An arginine on a strand of the target, an ArsR-family transcriptional regulator from Micrococcales, offered a binder both a positive charge to pair with and a long side chain to lie against. The site also included a strand tyrosine, a helical glutamate and a short glycine-leucine-alanine loop.

Target sequence: MDESFDGAKIYRVLANDTRREILELLREPLKHFDNDKYLGYGLAIEGGICVQDIQRSLNISQSVASTYLKSMQDAGLLLSYRAGRWTYYRRDEKGIGAFSDWVRKTL

Starting nanobody (VHH) sequence: EVQLVESGGRLVRTGGSLRLSCAASGFTSSIHVMGWFRQAPGKEREVVAAILVDDGTAWHADFVKGRFTISRDNAKNTVYLQMNSLKPEDTAVYYCAALREDFLPIAPENYDYWGQGTQVTVSS

Here is the predicted structure of the unmutated complex.
Amino acid sequence: MDESFDGAKIYRVLANDTRREILELLREPLKHFDNDKYLGYGLAIEGGICVQDIQRSLNISQSVASTYLKSMQDAGLLLSYRAGRWTYYRRDEKGIGAFSDWVRKTL
Amino acid sequence: EVQLVESGGRLVRTGGSLRLSCAASGFTSSIHVMGWFRQAPGKEREVVAAILVDDGTAWHADFVKGRFTISRDNAKNTVYLQMNSLKPEDTAVYYCAALREDFLPIAPENYDYWGQGTQVTVSS
């Protein structure tokens, strides 16, 4: 178990239904988001979904979406990158896996 | 410095199969994306497939879906392109490419490192 790993922080982040729903949406981006839009940008949709598309899928404000996504990234659940004016997020499978292992071992 | 070496290109008949390999060497710990591109004579280089090497998330161009599969072996710093049901239009020089950033671009100008290419020729 990594000493920097903070299970309590992850629990707090995941206590919110919307933040868990973000993880579900990002599990299958082709199922929930417009692939042709991403191809037009020169991007594979599997590499990340922009904040605007996530916000619209969940019908939340941009500020709420940005705050939630940043907190999930800070907790090690998401990875992000910027392209132009937009930030894109995808699942951090290493961090999610570490949390799953931690839960199995400590609870 | 990262160096990419492709291998496995050869002449095959229509309907045949072929597996390409791309071995990365040098400062490879910072490489997060690898991809396969191809270029036929007189045409622009085009993406075939790309993969995020850390978690295996892969993308394939529509013209190869169901026929080609990109995969990785992180222990060997190697990615593969399994090519099945080959057609004469698949004839091209195939290039391996790599990127230090961890997003998944599909345009050639986003890739930092390139191999020298391996020729695949599909005869009728």

All structures and outcomes here were computed rather than measured, so every effect on binding is a prediction. Residues are numbered sequentially along each chain, not by an antibody scheme.

In the starting design, which served as the first baseline, the binder's CDR2 and CDR3 both reached target Arg90 and Glu46. CDR3 also made backbone-to-backbone hydrogen bonds with target Gly42 and Ala44.

## Mutant 1: positions 103 and 104

The binder received two mutations, phenylalanine 103 to glutamine and leucine 104 to asparagine. Phe103 had rested on target Leu43 and Tyr81, and Leu104 on target Ala44, Glu46 and Gly47. The mutant ranked far worse than the baseline and could not be placed reliably on the target. Polar amides were probably poor substitutes for nonpolar packing at one or both positions.

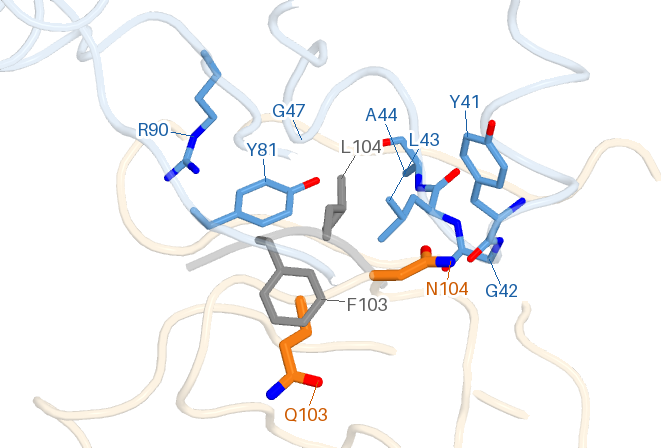
Binder phenylalanine 103 to glutamine and leucine 104 to asparagine, overlaid on the baseline pose, with old side chains gray, new ones orange and target residues, including Leu43, Ala44 and Tyr81, blue. The close-ups each come from a single predicted structure, whose polar contacts are dashed; the text follows the consensus of the predictions, so the two can differ.

## Mutant 2: position 102

Changing aspartate 102 to valine replaced a binder residue that held target Arg90 through a salt bridge and a backbone hydrogen bond. The ranking hardly moved, and the baseline stayed. Valine kept the hydrogen bond and leaned on target Tyr81, so new packing may have offset the lost charge pair.

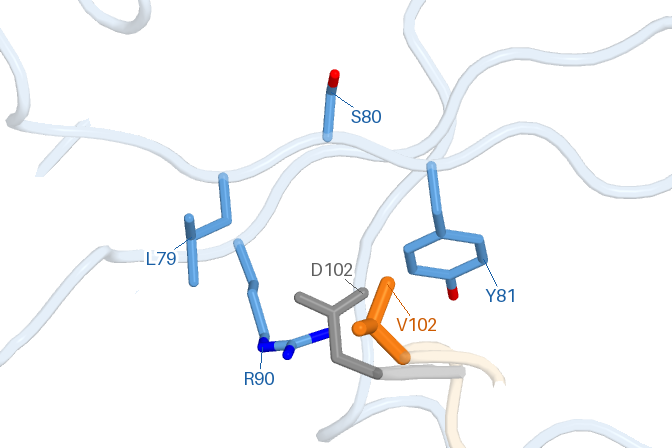
Binder aspartate 102 to valine, beside target Tyr81 and Arg90.

## Mutant 3: positions 58 and 106

Alanine 58 to lysine was paired with isoleucine 106 to tryptophan. Binder Ala58 had grazed target Glu46, while Ile106 lay against target Leu39, Gly42, Leu43 and Ala44. The pair underperformed badly in silico, leaving no dependable pose. Tryptophan may have been too bulky for the loop, though the lysine could also have contributed.

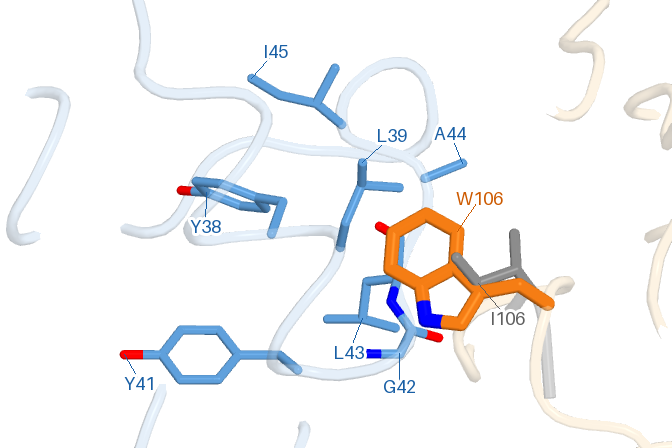
Binder isoleucine 106 to tryptophan, overlaid on the baseline pose near target Leu39, Gly42 and Leu43.

## Mutant 4: positions 103 and 104

Phenylalanine 103 to alanine and leucine 104 to threonine shortened the binder side chains that covered target Leu43, Tyr81, Ala44, Glu46 and Gly47. This mutant ranked worse, and its placement was uncertain. As with the amides, lost hydrophobic surface was a plausible cause.

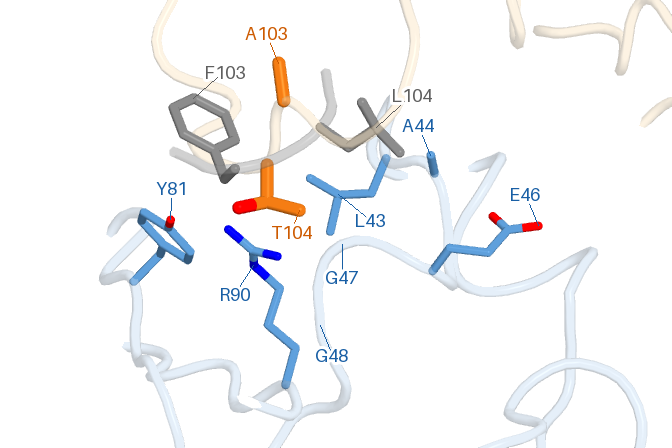
Binder phenylalanine 103 to alanine and leucine 104 to threonine, with target Leu43, Ala44 and Tyr81.

## Mutant 5: positions 55 and 59

Aspartate 55 to glutamine came with tryptophan 59 to leucine. Binder Asp55 had only brushed target Arg90, Arg91 and Glu93, whereas Trp59 covered target Leu39, Ala44 and Glu46. The mutant ranked about level and was not kept.

Gln55 met target Leu79 and hydrogen-bonded to target Asp92 and the Glu93 backbone. Leu59 retained only target Ala44, and binder Ile106 lost target Leu43. Gains and losses may have canceled.

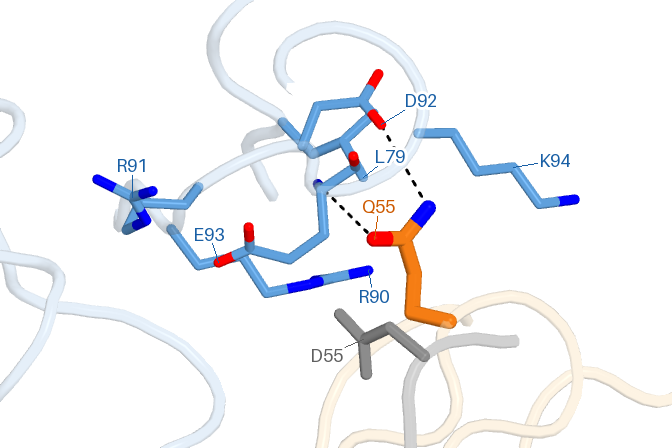
Binder aspartate 55 to glutamine, near target Leu79, Asp92 and Glu93.

## Mutant 6: position 57

Threonine 57 to alanine trimmed a binder side chain that sat against target Glu46. The result ranked far worse, and no trustworthy pose emerged. Because the mutation stood alone, it showed that this position mattered, perhaps through its packing or by supporting the shape of CDR2.

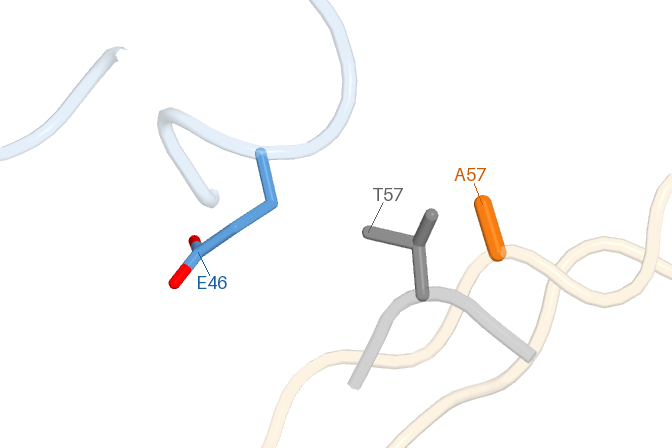
Binder threonine 57 to alanine, opposite target Glu46.

## Mutant 7: position 105

Proline 105 to serine altered a CDR3 residue in glancing contact with target Gly42 and Leu43. It outperformed the baseline in silico and was carried forward.

Serine touched the same residues just as lightly. Elsewhere, binder Asp55 gained a salt bridge to target Arg90 and binder Phe103 reached target Ala83, while binder Asp102 lost its backbone hydrogen bond to that arginine. Removing proline's backbone constraint probably let the interface settle differently.

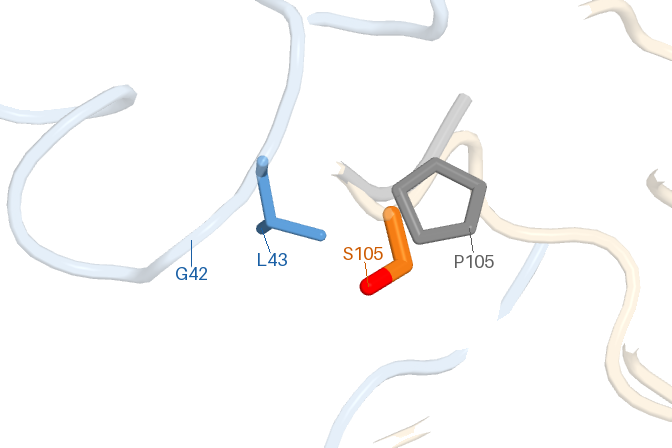
Binder proline 105 to serine, beside target Gly42 and Leu43.

## Mutant 8: positions 52 and 106

The mutations were leucine 52 to phenylalanine and isoleucine 106 to leucine. Binder Leu52 had leaned on target Arg90, and Ile106 on target Leu39, Gly42 and Leu43. With the ranking essentially unchanged, neither was adopted. Phe52 added target Gly47, while Leu106 traded target Leu39 for Ala44 and kept the backbone bond to Gly42. Both seemed to be tolerable hydrophobic exchanges.

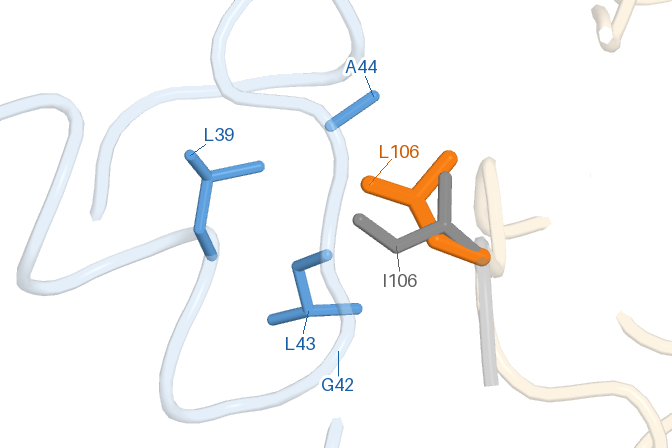
Binder isoleucine 106 to leucine, with target Leu39, Gly42, Leu43 and Ala44.

## Mutant 9: positions 57 and 104

Threonine 57 to leucine and leucine 104 to serine changed the binder's contacts with target Glu46 and with target Ala44 and Gly47, respectively. The mutant ranked far below the baseline and had no reliable pose. Serine could in principle have kept the backbone bond to Ala44, so lost packing at 104 or a misfit at 57 seemed likelier causes.

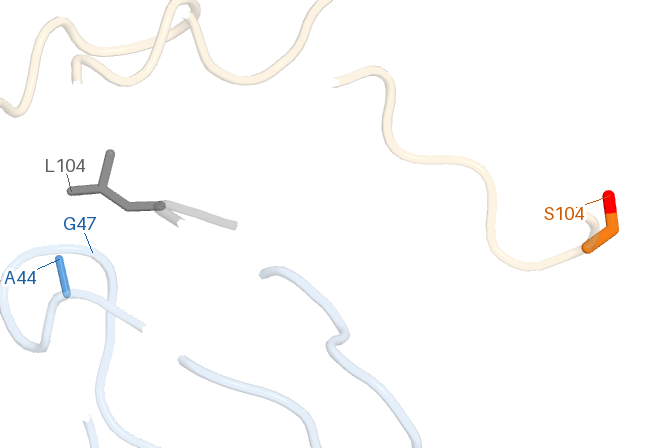
Binder leucine 104 to serine, overlaid on the baseline pose by target Ala44 and Gly47.

## Mutant 10: positions 57 and 106

Threonine 57 to tyrosine, facing target Glu46, accompanied isoleucine 106 to asparagine, facing target Leu39, Gly42 and Leu43. In silico, the combination underperformed by a wide margin. Its binding geometry was unresolved, but a large ring at 57 or a polar group against the nonpolar loop could have been responsible.

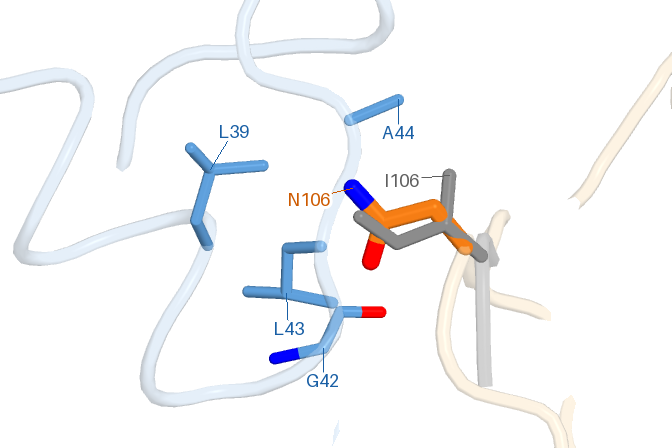
Binder isoleucine 106 to asparagine, near target Leu39, Gly42 and Leu43.

## Mutant 11: position 57

Threonine 57 to histidine was the sole mutation, again where the binder met target Glu46. It ranked far worse and yielded no credible pose. Since both alanine and histidine had fared poorly, the position appeared to need a particular shape, perhaps threonine's branch at the beta carbon.

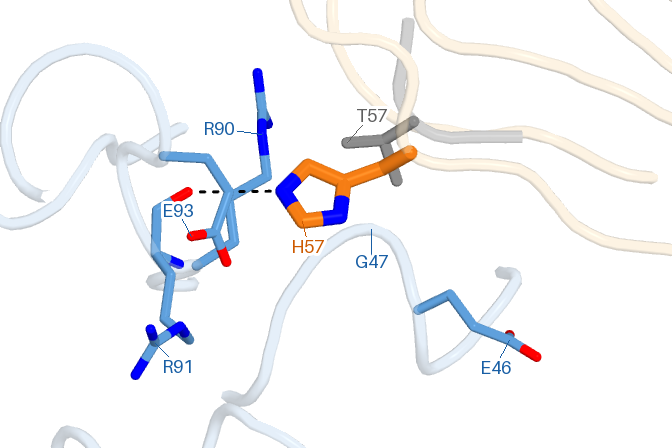
Binder threonine 57 to histidine, with target Glu46, Gly47 and Arg90.

## Mutant 12: positions 55 and 104

Aspartate 55 to threonine was combined with leucine 104 to tyrosine. Binder Asp55 had paired with target Arg90, and Leu104 had nestled against target Ala44 and Gly47. A far worse ranking followed, with the complex poorly defined. Threonine could not supply the salt bridge, and tyrosine may have crowded the target backbone.

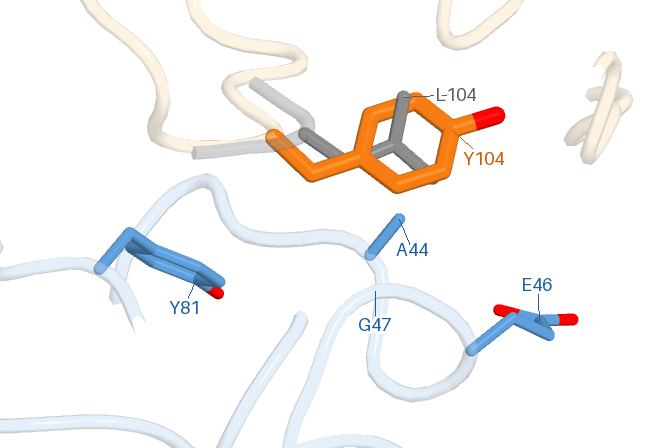
Binder leucine 104 to tyrosine, among target Ala44, Glu46, Gly47 and Tyr81.

## Mutant 13: positions 106 and 107

Isoleucine 106 to leucine was joined by alanine 107 to leucine. Binder Ile106 had contacted target Leu39, Gly42 and Leu43, while Ala107 scarcely reached that glycine. The mutant ranked better and became the baseline.

Leu106 kept the backbone bond and lay along target Gly42, Leu43 and Ala44. Leu107 now pressed on Gly42, although binder Phe103 lost target Ala83. Glycine leaves its backbone exposed, and covering it may have helped, but neither mutation was tested alone.

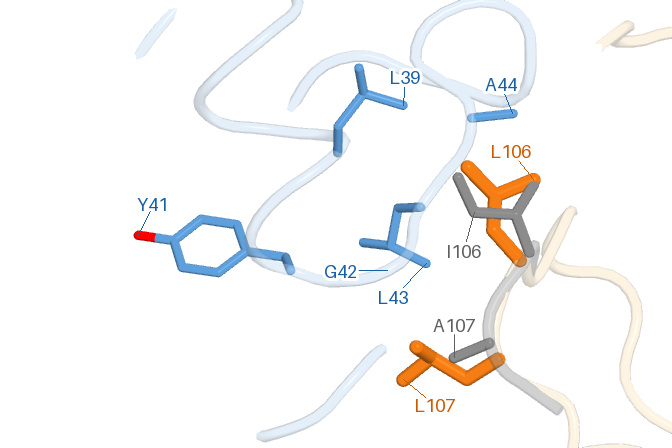
Binder isoleucine 106 to leucine and alanine 107 to leucine, along target Gly42, Leu43 and Ala44.

## Mutant 14: positions 52 and 106

Leucine 52 to serine and leucine 106 to tyrosine replaced the binder side chains resting on target Arg90 and on the target's Gly42–Ala44 loop, respectively. The pair underperformed severely in silico and could not be positioned with confidence. Lost packing on the arginine, excess bulk at the loop, or both might explain it.

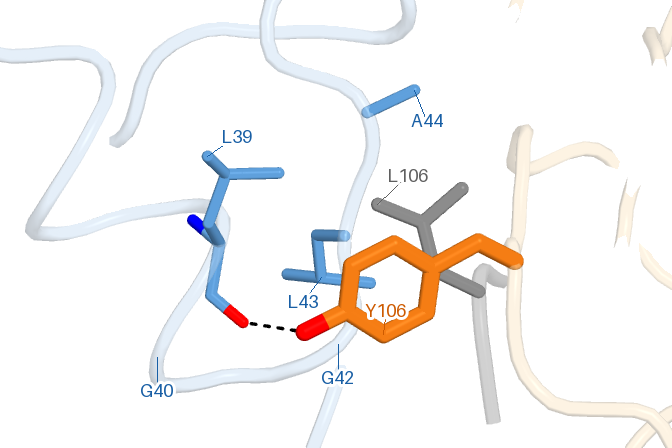
Binder leucine 106 to tyrosine, beside target Gly42, Leu43 and Ala44.

## Mutant 15: position 54

Aspartate 54 to glycine affected a CDR2 residue with a backbone hydrogen bond to target Lys94. The mutant ranked about the same, so the baseline stood. Glycine made no persistent target contact, suggesting that this bond contributed little.

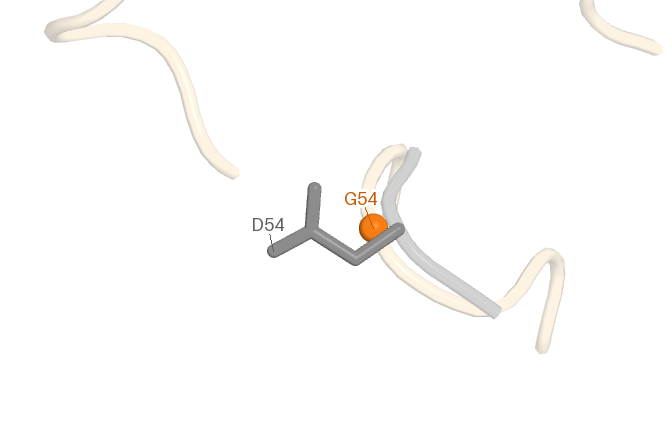
Binder aspartate 54 to glycine, with no target residue near enough to draw.

## Mutant 16: positions 106 and 107

Leucine 106 to methionine came with leucine 107 to histidine. Both binder leucines had touched target Gly42, and Leu106 also met target Leu43 and Ala44. This mutant ranked far worse, with no convincing pose. Flexible methionine or polar histidine may have covered the loop less effectively.

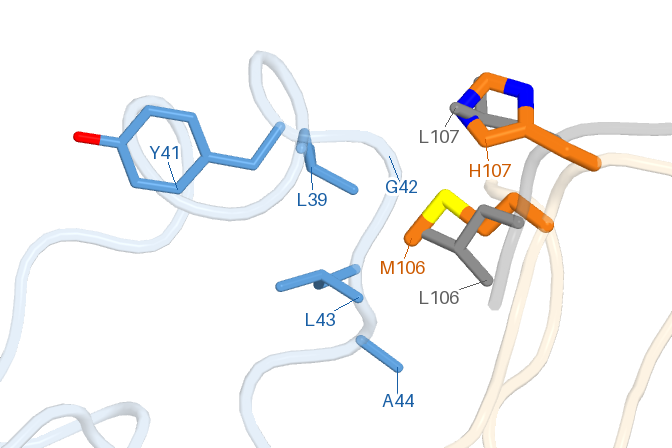
Binder leucine 106 to methionine and leucine 107 to histidine, near target Gly42, Leu43 and Ala44.

## Mutant 17: positions 57 and 102

Threonine 57 to isoleucine was paired with aspartate 102 to leucine. Binder Thr57 had rested on target Glu46, while Asp102 by now only skimmed target Ser80, Tyr81 and Arg90. The mutant outperformed the baseline in silico and replaced it.

Ile57 stayed on target Glu46, Leu102 settled against target Tyr81, and binder Phe103 regained target Ala83. Isoleucine preserved beta branching, and leucine exchanged an underused charge for nonpolar contact. Either could have supplied the gain.

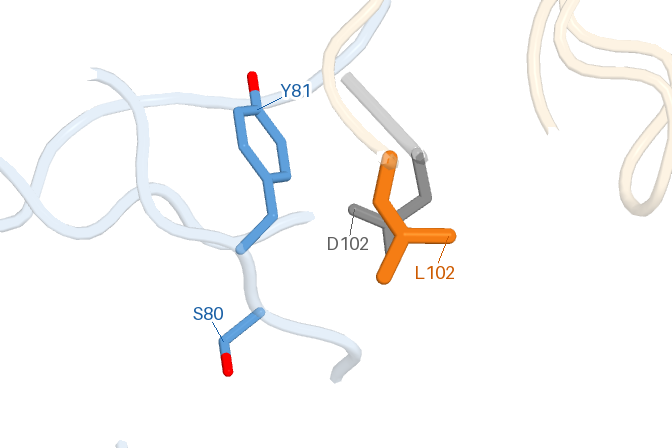
Binder aspartate 102 to leucine, beside target Ser80 and Tyr81.

## Mutant 18: position 53

Valine 53 to leucine enlarged a CDR2 residue with no lasting target contact. The ranking was much the same, and valine was retained. Leucine did not engage the target either. Binder Asp54 gained a salt bridge to target Lys94, another hint that this spot counted for little.

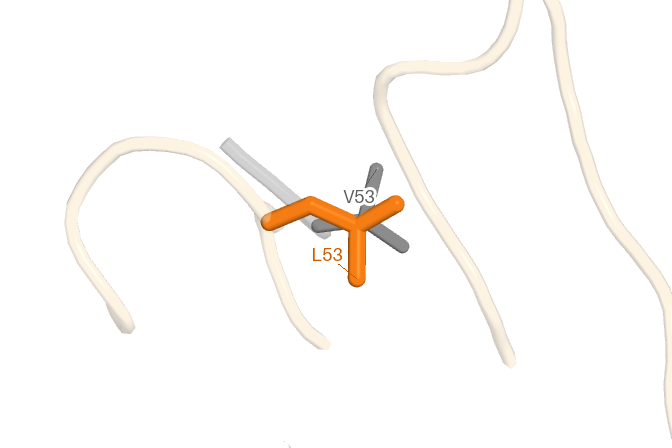
Binder valine 53 to leucine, with no target residue within drawing range.

## Mutant 19: positions 57 and 58

The mutations were isoleucine 57 to leucine and alanine 58 to glycine. Binder Ile57 had pressed against target Glu46, which Ala58 touched faintly. The mutant ranked worse. Leu57 still met the glutamate and Gly58 had no stable contact, so the contacts explained little. Loss of beta branching or glycine's flexibility may have loosened CDR2.

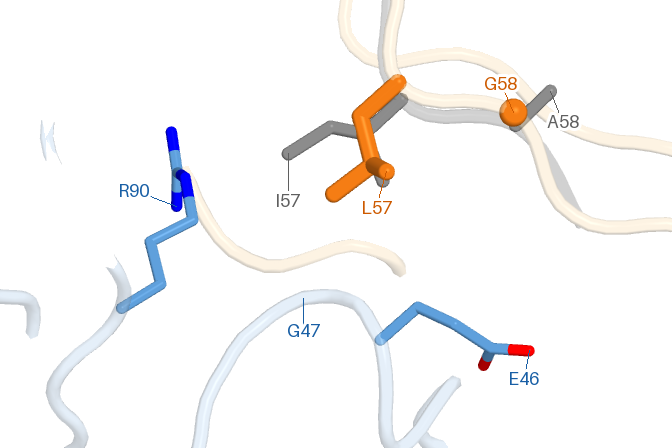
Binder isoleucine 57 to leucine and alanine 58 to glycine, with target Glu46, Gly47 and Arg90.

## What the predictions favored

Mutant 17 was the best design overall and ranked far better than the start, with a moderately confident predicted interface. It carried threonine 57 to isoleucine, aspartate 102 to leucine, proline 105 to serine, isoleucine 106 to leucine and alanine 107 to leucine.

Final sequence: EVQLVESGGRLVRTGGSLRLSCAASGFTSSIHVMGWFRQAPGKEREVVAAILVDDGIAWHADFVKGRFTISRDNAKNTVYLQMNSLKPEDTAVYYCAALRELFLSLLPENYDYWGQGTQVTVSS

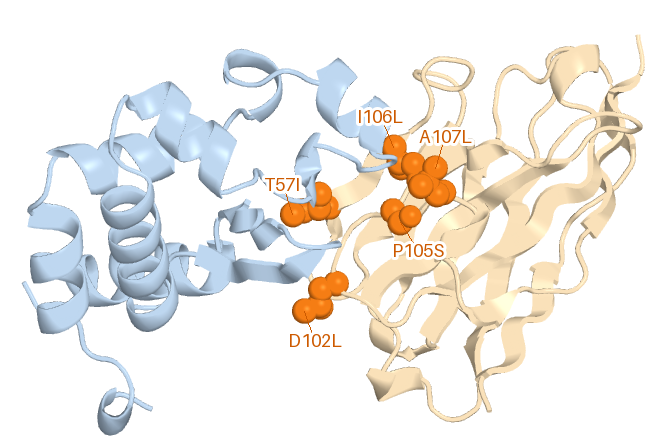
The whole final complex, with the target pale blue, the binder pale orange and side chains that differ from the start as orange spheres.

The predictions favored a hydrophobic CDR3, with binder residues 104 and 106 bonded backbone to backbone with target Ala44 and Gly42. Leucine at 104 and 107, and leucine or isoleucine at 106, suited this target loop, while serine was preferred to proline at 105. Binder Leu102 and Phe103 covered target Tyr81, with the phenylalanine also reaching target Leu43 and Ala83.

In CDR2, the models favored beta-branched threonine or isoleucine at 57 against target Glu46. Target Arg90 was met by a hydrophobic side chain at binder position 52 and an aspartate at 55. Binder positions 53, 54 and 59 tolerated the substitutions tried.

The clearest choices to avoid were alanine and histidine at binder position 57. Small or polar replacements at 103 and 104, aromatic rings at 104 or 106, asparagine at 106, and methionine at 106 with histidine at 107 were also disfavored, although that evidence came only from paired mutations.